# Fitting a minibinder to a Curvibacter carboxypeptidase regulatory-like domain

The surface this binder covers consists of an exposed strand edge, the loops around it, and a glycine-rich stretch leading into a short helix. It belongs to a carboxypeptidase regulatory-like domain-containing protein from Curvibacter. All structures and outcomes described here come from computation, and none has been measured in an experiment.

Target sequence: MWGVLWLAGCGGLSLANASDLPAVRQQGGIEYLSGGIGLEESTAIDTESRKWPLTLLFSAKRWQRSVYTADAKVSLRDGHGKLLLQMQADGPFLLLRLAPGTYAVEATLNGKPLQQRIVLKKGEPARVVFVWPEAPTDEPAQD

Starting binder, 72 residues: GYRVEREREGSIAALVFEDLETGEEVAYAVTEEEAKKLIKKFLKKQLGKNFKLTEVSKSDNLEIYDAKKLSN

Here is the predicted structure of the unmutated complex.
Amino acid sequence: MWGVLWLAGCGGLSLANASDLPAVRQQGGIEYLSGGIGLEESTAIDTESRKWPLTLLFSAKRWQRSVYTADAKVSLRDGHGKLLLQMQADGPFLLLRLAPGTYAVEATLNGKPLQQRIVLKKGEPARVVFVWPEAPTDEPAQD
Amino acid sequence: GYRVEREREGSIAALVFEDLETGEEVAYAVTEEEAKKLIKKFLKKQLGKNFKLTEVSKSDNLEIYDAKKLSN
């Protein structure tokens, strides 16, 4: 019986404080926060995400359900293709403080890239979910 | 404490952590190379730096452990 049941047990109403959050880091003038390993940390980040203009959530389909991933490699580019940030996620969440504008995000898990184009507008927090359609395997794909 | 299940499927591991006191579960899909690191990271955050893993069962593609916080 495998599955993701953690959301029901944690509740989105828990008060999360700053001491439960991973450190905010900076690369090239862009603040970001990544994490979500552990029940208290994931709750704290989910609550904090409402204050950030962009939240990325990384998941994979397993057992006909979406489960968190923890080690996606992320590349963020602006609307002109300039690389702004490159990092490996420290859990299923990545919060990004970005100005309004157009961005391209590439997230790679086990060599499988996914890409999404994101438009951020002032005062409109965005949440973007990456879903790898099946857990990556080393077996050859055959069609 | 926790029950940890690690299921391998090629180069990917599915990890399930069950809190044995509350029954709450959380699951992660990670590369096999990162599975041991994530298990340690999760358990350290939930149980502190002093914990013991005990193998409950092991088959070709599934390992199950119990994790207990050690008393100081």

The binder's third strand pairs with the target's strand at Y68. Its first two strands reach the target's R62, W63 and N110, while its first helix covers the target's I37 to E41. Each round mutates the best design so far, called the reference, and is judged against it. Mutations always refer to the binder.

## The rim of the interface

Round 1 makes S11P and Q46E. The binder's loop residue S11 grazes the target's N110, and its helix residue Q46 hydrogen-bonds to the target's E40 and L39 backbone. Predicted binding holds about level, so the reference stays. P11 rests against N110, while E46 keeps the backbone bond, meets the target's G38 and loses the bond to E40. Small gains and losses may cancel.

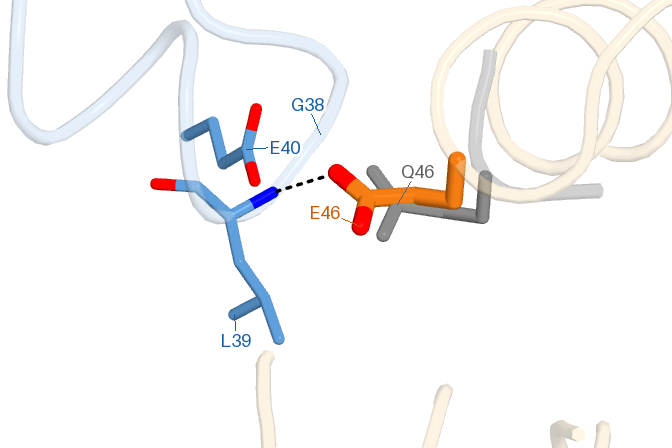
Q46E beside the target's G38, L39 and E40, with the old side chain gray, the new one orange and target residues blue. The close-ups each come from a single predicted structure, whose polar contacts are dashed; the text counts only contacts that most of the models share.

Round 2 grafts Y2D and E9R onto the binder's first strand, where Y2 brushes the target's L39 and E9 forms a salt bridge with the target's R62. The modelled grip loosens, and the variant has no reliable placement. Arginine would replace an attraction to R62 with repulsion, a plausible cause, although Y2D may contribute.

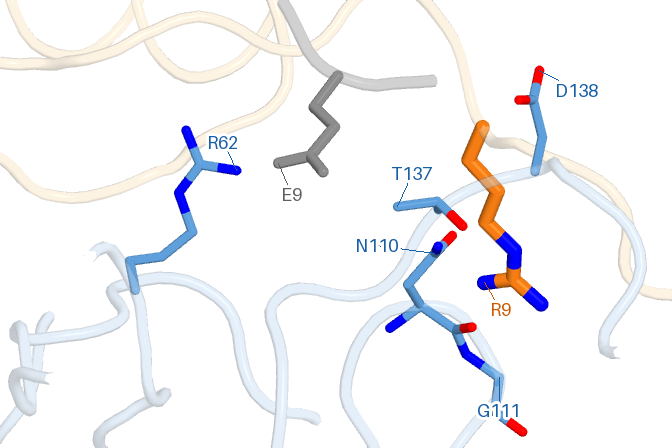
E9R overlaid on the reference pose, near the target's R62, N110 and D138.

Round 3 introduces F42V and K45V in the helix. The binder's F42 lies over the target's I37 and G38, and K45 pairs with the target's E41. With the reference as the baseline, these mutations lower predicted affinity, and the complex becomes uncertain. Valine is short, uncharged and poorly suited to helices, so both contacts and the helix itself could suffer.

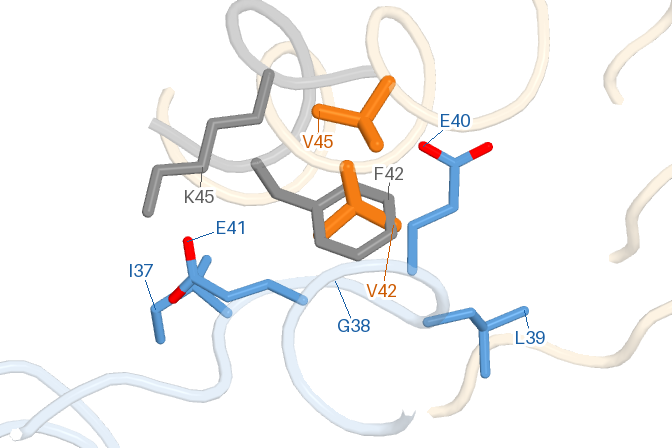
F42V and K45V opposite the target's I37 through E41.

Round 4 combines S11A, A27Y and Q46Y. Besides the binder's S11 and Q46, met in round 1, this alters A27, which sits against the target's V67. For binding, the combination is predicted to be harmful, and no dependable pose emerges. Tyrosine may crowd the paired strands at position 27 or disrupt hydrogen bonding at 46, but the effects cannot be separated.

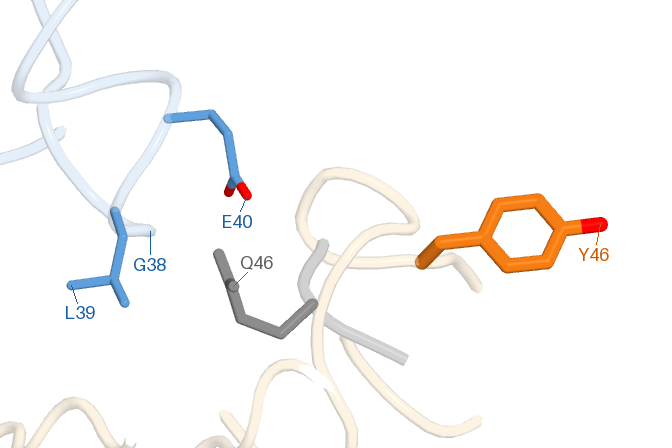
Q46Y superimposed on the reference pose, beside the target's G38, L39 and E40.

## The binder's second and third strands

Round 5 concerns A14L and V16L, at two second-strand positions that both touch the target's W63. Predicted binding improves, and this variant becomes the reference. L14 reaches the target's R62 as well as W63, whereas L16 only skims the target's R65. Leucine at 14 probably buries more of the tryptophan ring and arginine stem than alanine can, though neither mutation is tested alone.

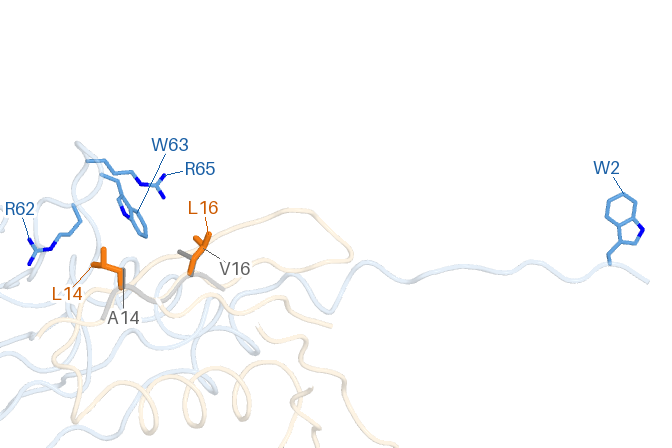
A14L and V16L near the target's R62, W63 and R65.

Round 6 adds I12M, A29L and E34Q. The binder's I12 contacts the target's N110, A29 pairs through its backbone with the target's Y68, and the helix residue E34 lies against the target's D71. The computed grip tightens, and all three are carried forward. M12 extends to the target's L109, L29 preserves the strand pairing, and Q34 barely reaches D71. The binder's L14 also gains the target's V67. Broader nonpolar contact and the removal of an acid beside D71 could both help.

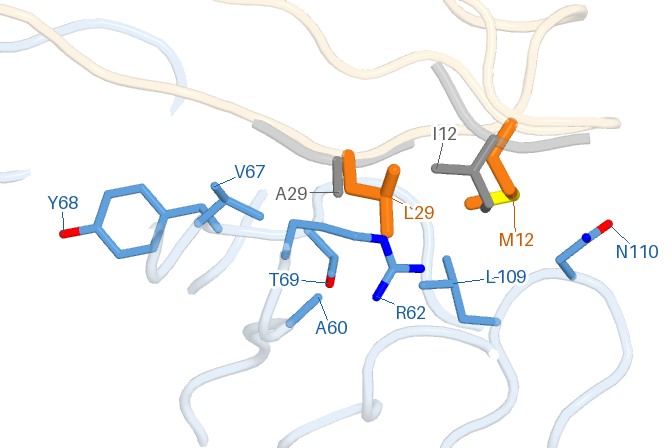
A29L and I12M among the target's V67, Y68, L109 and N110.

Round 7 tries L14F with the reversion L29A. In the reference, the binder's L14 leans on the target's V67 and L29 bonds to the target's Y68 backbone. Expected affinity stays near baseline, and both leucines remain. F14 lies against the target's R62, which also gains a salt bridge from the binder's E7, and A29 retains the pairing. A bond between backbones can survive a change of side chain, which may explain the tolerance at 29.

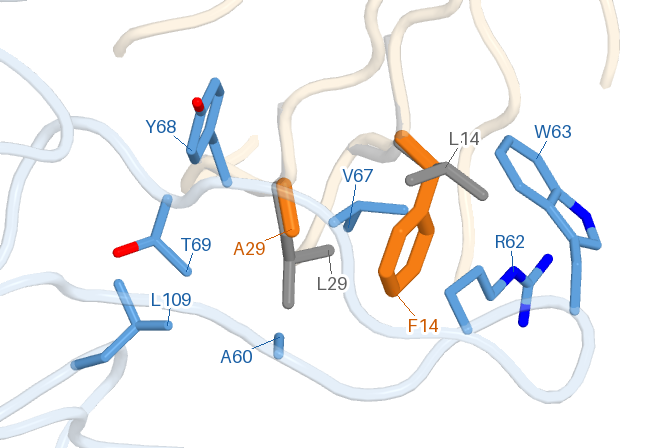
L29A and L14F near the target's R62, W63, V67 and Y68.

## Around the target's glycine-rich loop

Round 8 makes V26G and Y28F in the third strand. The binder's V26 touches the target's L39 and Y68. Y28 nestles among the target's I37, Y68 and P92 and hydrogen-bonds to the backbone at G36 and G38. The pair is predicted to harm binding. F28 keeps the nonpolar contacts but lacks the hydroxyl for those bonds, and G26 gives up valine's contacts. The binder shifts, its A27 losing both the target's V67 and the pairing with Y68. Either the missing hydroxyl or glycine's flexibility could unsettle the strand.

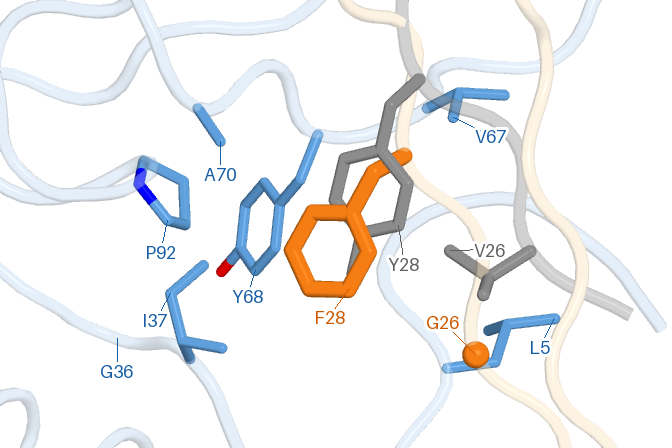
Y28F and V26G with the target's G36, I37, Y68 and P92.

Round 9 turns to A13I and L38E. The binder's A13, in the second strand, has no lasting target contact, while L38 in the helix covers the target's I37. Predicted binding worsens sharply, with no trustworthy pose. Putting a charge against isoleucine is a likely cost, although the larger residue at 13 might also disturb the binder's fold.

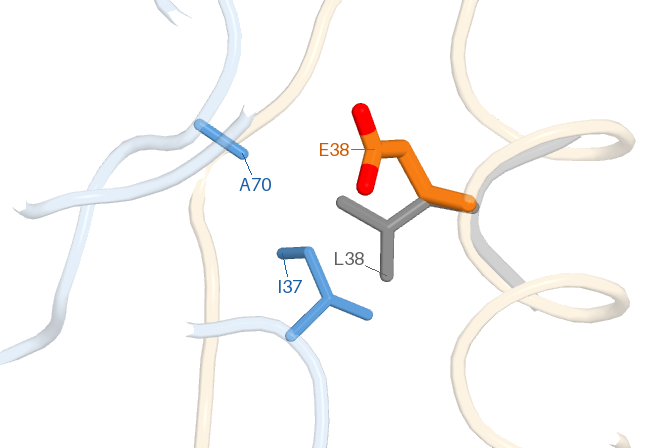
L38E laid onto the reference pose, beside the target's I37 and A70.

Round 10 grafts on Y28L and K41R. The binder's Y28 bonds to the glycine-rich loop, and both it and K41 touch the target's I37. The modelled grip loosens greatly, leaving the binder's position unresolved. Leucine has neither tyrosine's flat ring nor its hydroxyl, which makes it the more obvious suspect, but arginine's share is unknown.

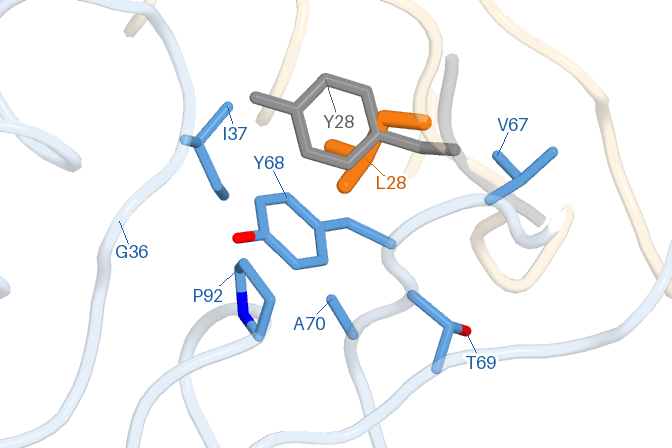
Y28L among the target's G36, I37, Y68 and P92.

Round 11 combines L16A, V30F and K41E. The binder's L16 skims the target's R65, V30 sits against the target's A70, and K41 lies along the target's I37. Predicted affinity falls far below baseline, and no convincing complex forms. Phenylalanine may be too large for valine's place, and glutamate offers I37 a shorter nonpolar stem than lysine does.

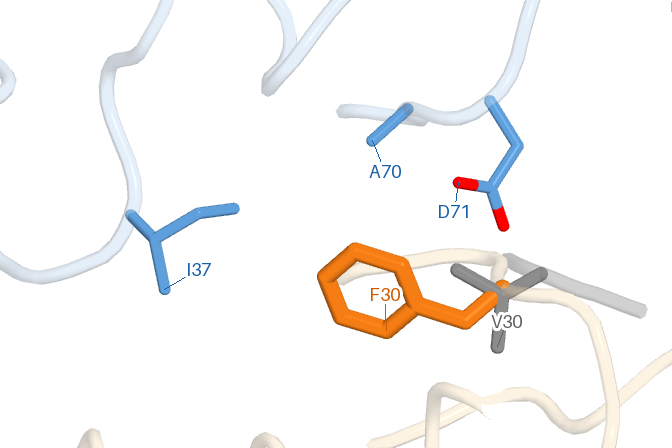
V30F next to the target's I37, A70 and D71.

Round 12 brings E9L, L38A and K41N. The binder's E9 pairs with the target's R62, while L38 and K41 flank the target's I37. In the prediction, this set is very harmful to binding and yields no settled pose. It removes a salt bridge and shortens side chains covering I37, so damage at separate sites may add up.

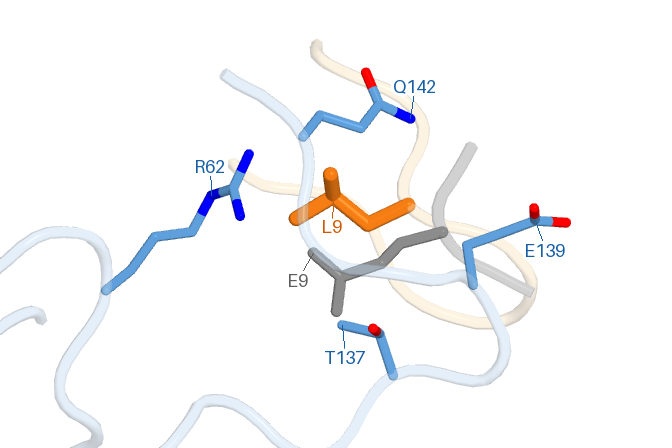
E9L near the target's R62, T137 and E139.

Round 13 examines A27M, Y28T and Q34R. The binder's A27 meets the target's V67 and Y68 backbone, Y28 spans the target's I37, Y68 and P92, and Q34 lightly contacts the target's D71. Computed binding worsens greatly, and the docking is uncertain. Threonine probably cannot fill tyrosine's space or reach its backbone partners, and methionine may crowd V67. Any attraction between R34 and D71 appears insufficient to compensate.

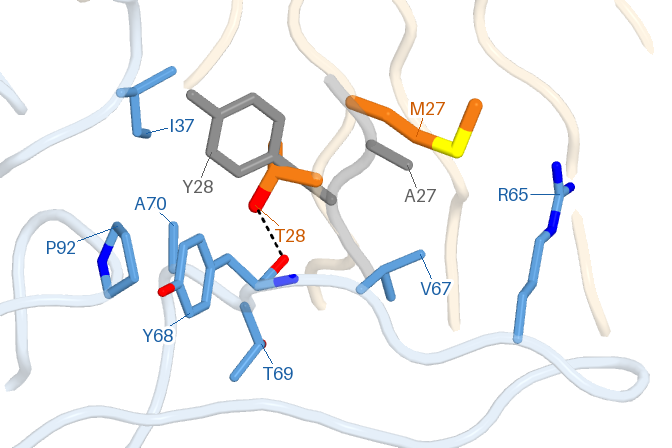
Y28T and A27M facing the target's I37, V67, Y68 and P92.

## The end of the paired strand and the flanks

Round 14 grafts on T31S and K40E. The binder's T31 hydrogen-bonds to the target's D71 through both backbone and side chain, while K40 in the helix has no persistent partner on the target. The predicted grip improves greatly, making this the new reference. S31 keeps the bonds to D71, and the binder's E40 also stays clear of the target. Elsewhere, the binder's L29 gains a backbone bond with the target's A70, and L14 regains the target's W63. Shedding threonine's methyl group may let the strands pair further, but the contacts do not establish which mutation is responsible.

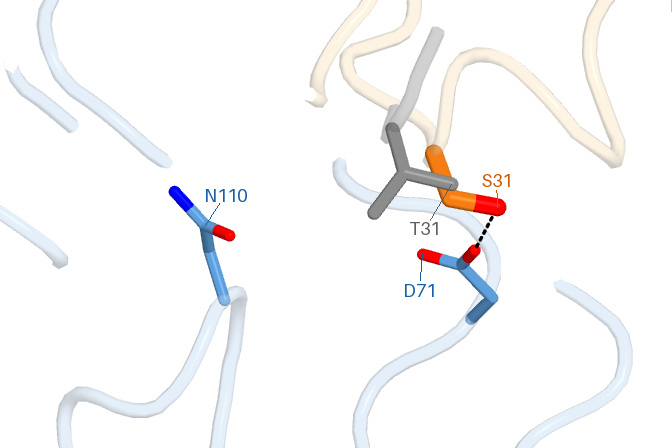
T31S beside the target's D71 and N110.

Round 15 makes A13S and E55L, in the binder's second and fourth strands, where neither residue has a steady contact with the target. Predicted affinity remains about at baseline, and the reference is kept. The replacements also stay out of the interface, probably explaining the lack of effect.

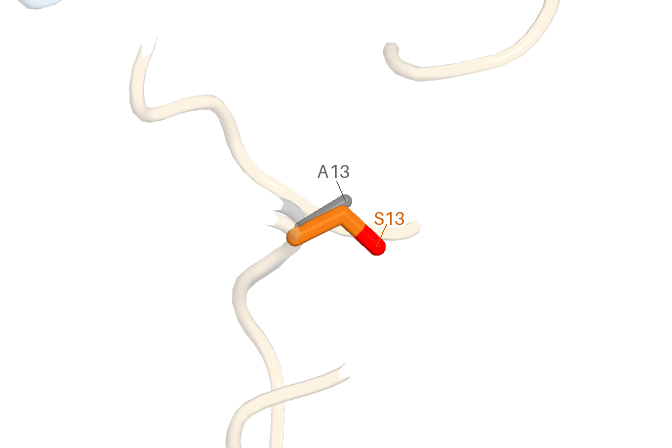
A13S, with no target residue close enough to be drawn.

Round 16 pairs K41R with F42H. The binder's K41 touches the target's I37, and F42 covers the target's I37 and G38. The pair is computed to be harmful to binding. R41 keeps I37 and adds a salt bridge and a backbone hydrogen bond with the target's D90, but H42 scarcely reaches the loop. The binder's Y28 also loses the target's G36 and P92. Poorer packing around the loop seems to outweigh the new polar contacts.

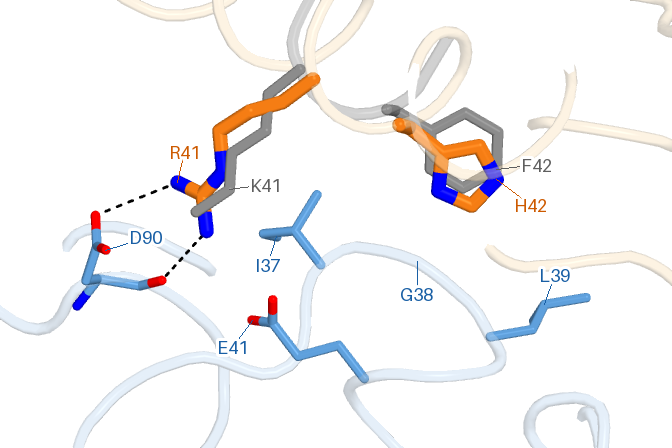
K41R and F42H near the target's I37, G38 and D90.

Round 17 introduces S11L and L14Y. The binder's S11 now hydrogen-bonds to the target's N110, and L14 fits among the target's R62, W63 and V67. Predicted binding worsens. L11 only brushes N110, while Y14 bonds to the target's R65 but loses W63, and the binder's E9 no longer lies snugly against R62. These losses may exceed what the tyrosine hydroxyl gains.

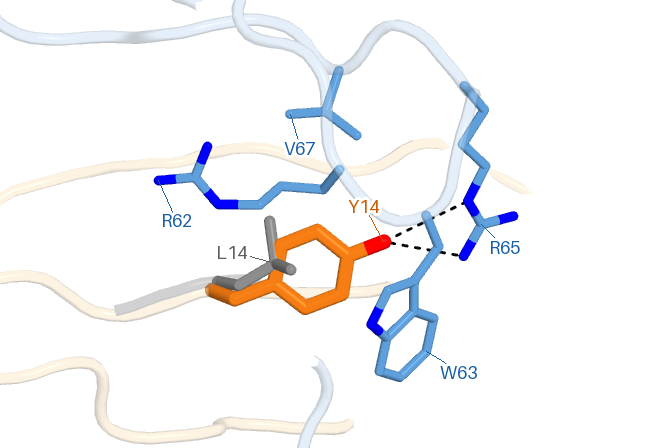
L14Y among the target's R62, W63, R65 and V67.

## What this surface wants

The best design is that of round 14, carrying I12M, A14L, V16L, A29L, T31S, E34Q and K40E. Its interface is confidently modelled, and it is predicted to bind far better than the starting design.

Final sequence: GYRVEREREGSMALLLFEDLETGEEVAYLVSEEQAKKLIEKFLKKQLGKNFKLTEVSKSDNLEIYDAKKLSN

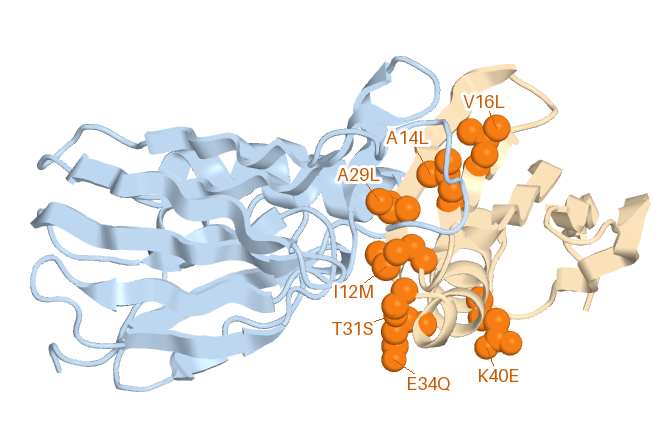
The final complex, with the target pale blue, the binder pale orange and side chains that differ from the start shown as orange spheres.

Because mutations come in groups, single-position preferences remain inferences. The predictions favor a binder strand paired with the target's Y68 and A70, with small residues at binder positions 27 and 30 and serine at 31 bonding to the target's D71. At binder position 28 they favor tyrosine, whose ring and hydroxyl both engage the glycine-rich loop, with valine at 26 alongside.

The target's I37 is best covered by the binder's L38, F42 and the stem of K41. Leucine at binder position 14 suits the target's R62, W63 and V67, though phenylalanine appears tolerable, and methionine at 12 reaches the target's L109. At the rim, the favored design pairs the binder's E9, E25 and K45 with the target's R62, R65 and E41, respectively.

The predictions argue against bulky residues at binder positions 27 and 30, replacing the binder's Y28, shrinking or charging the nonpolar cover over the target's I37, and trading close packing for an extra polar bond.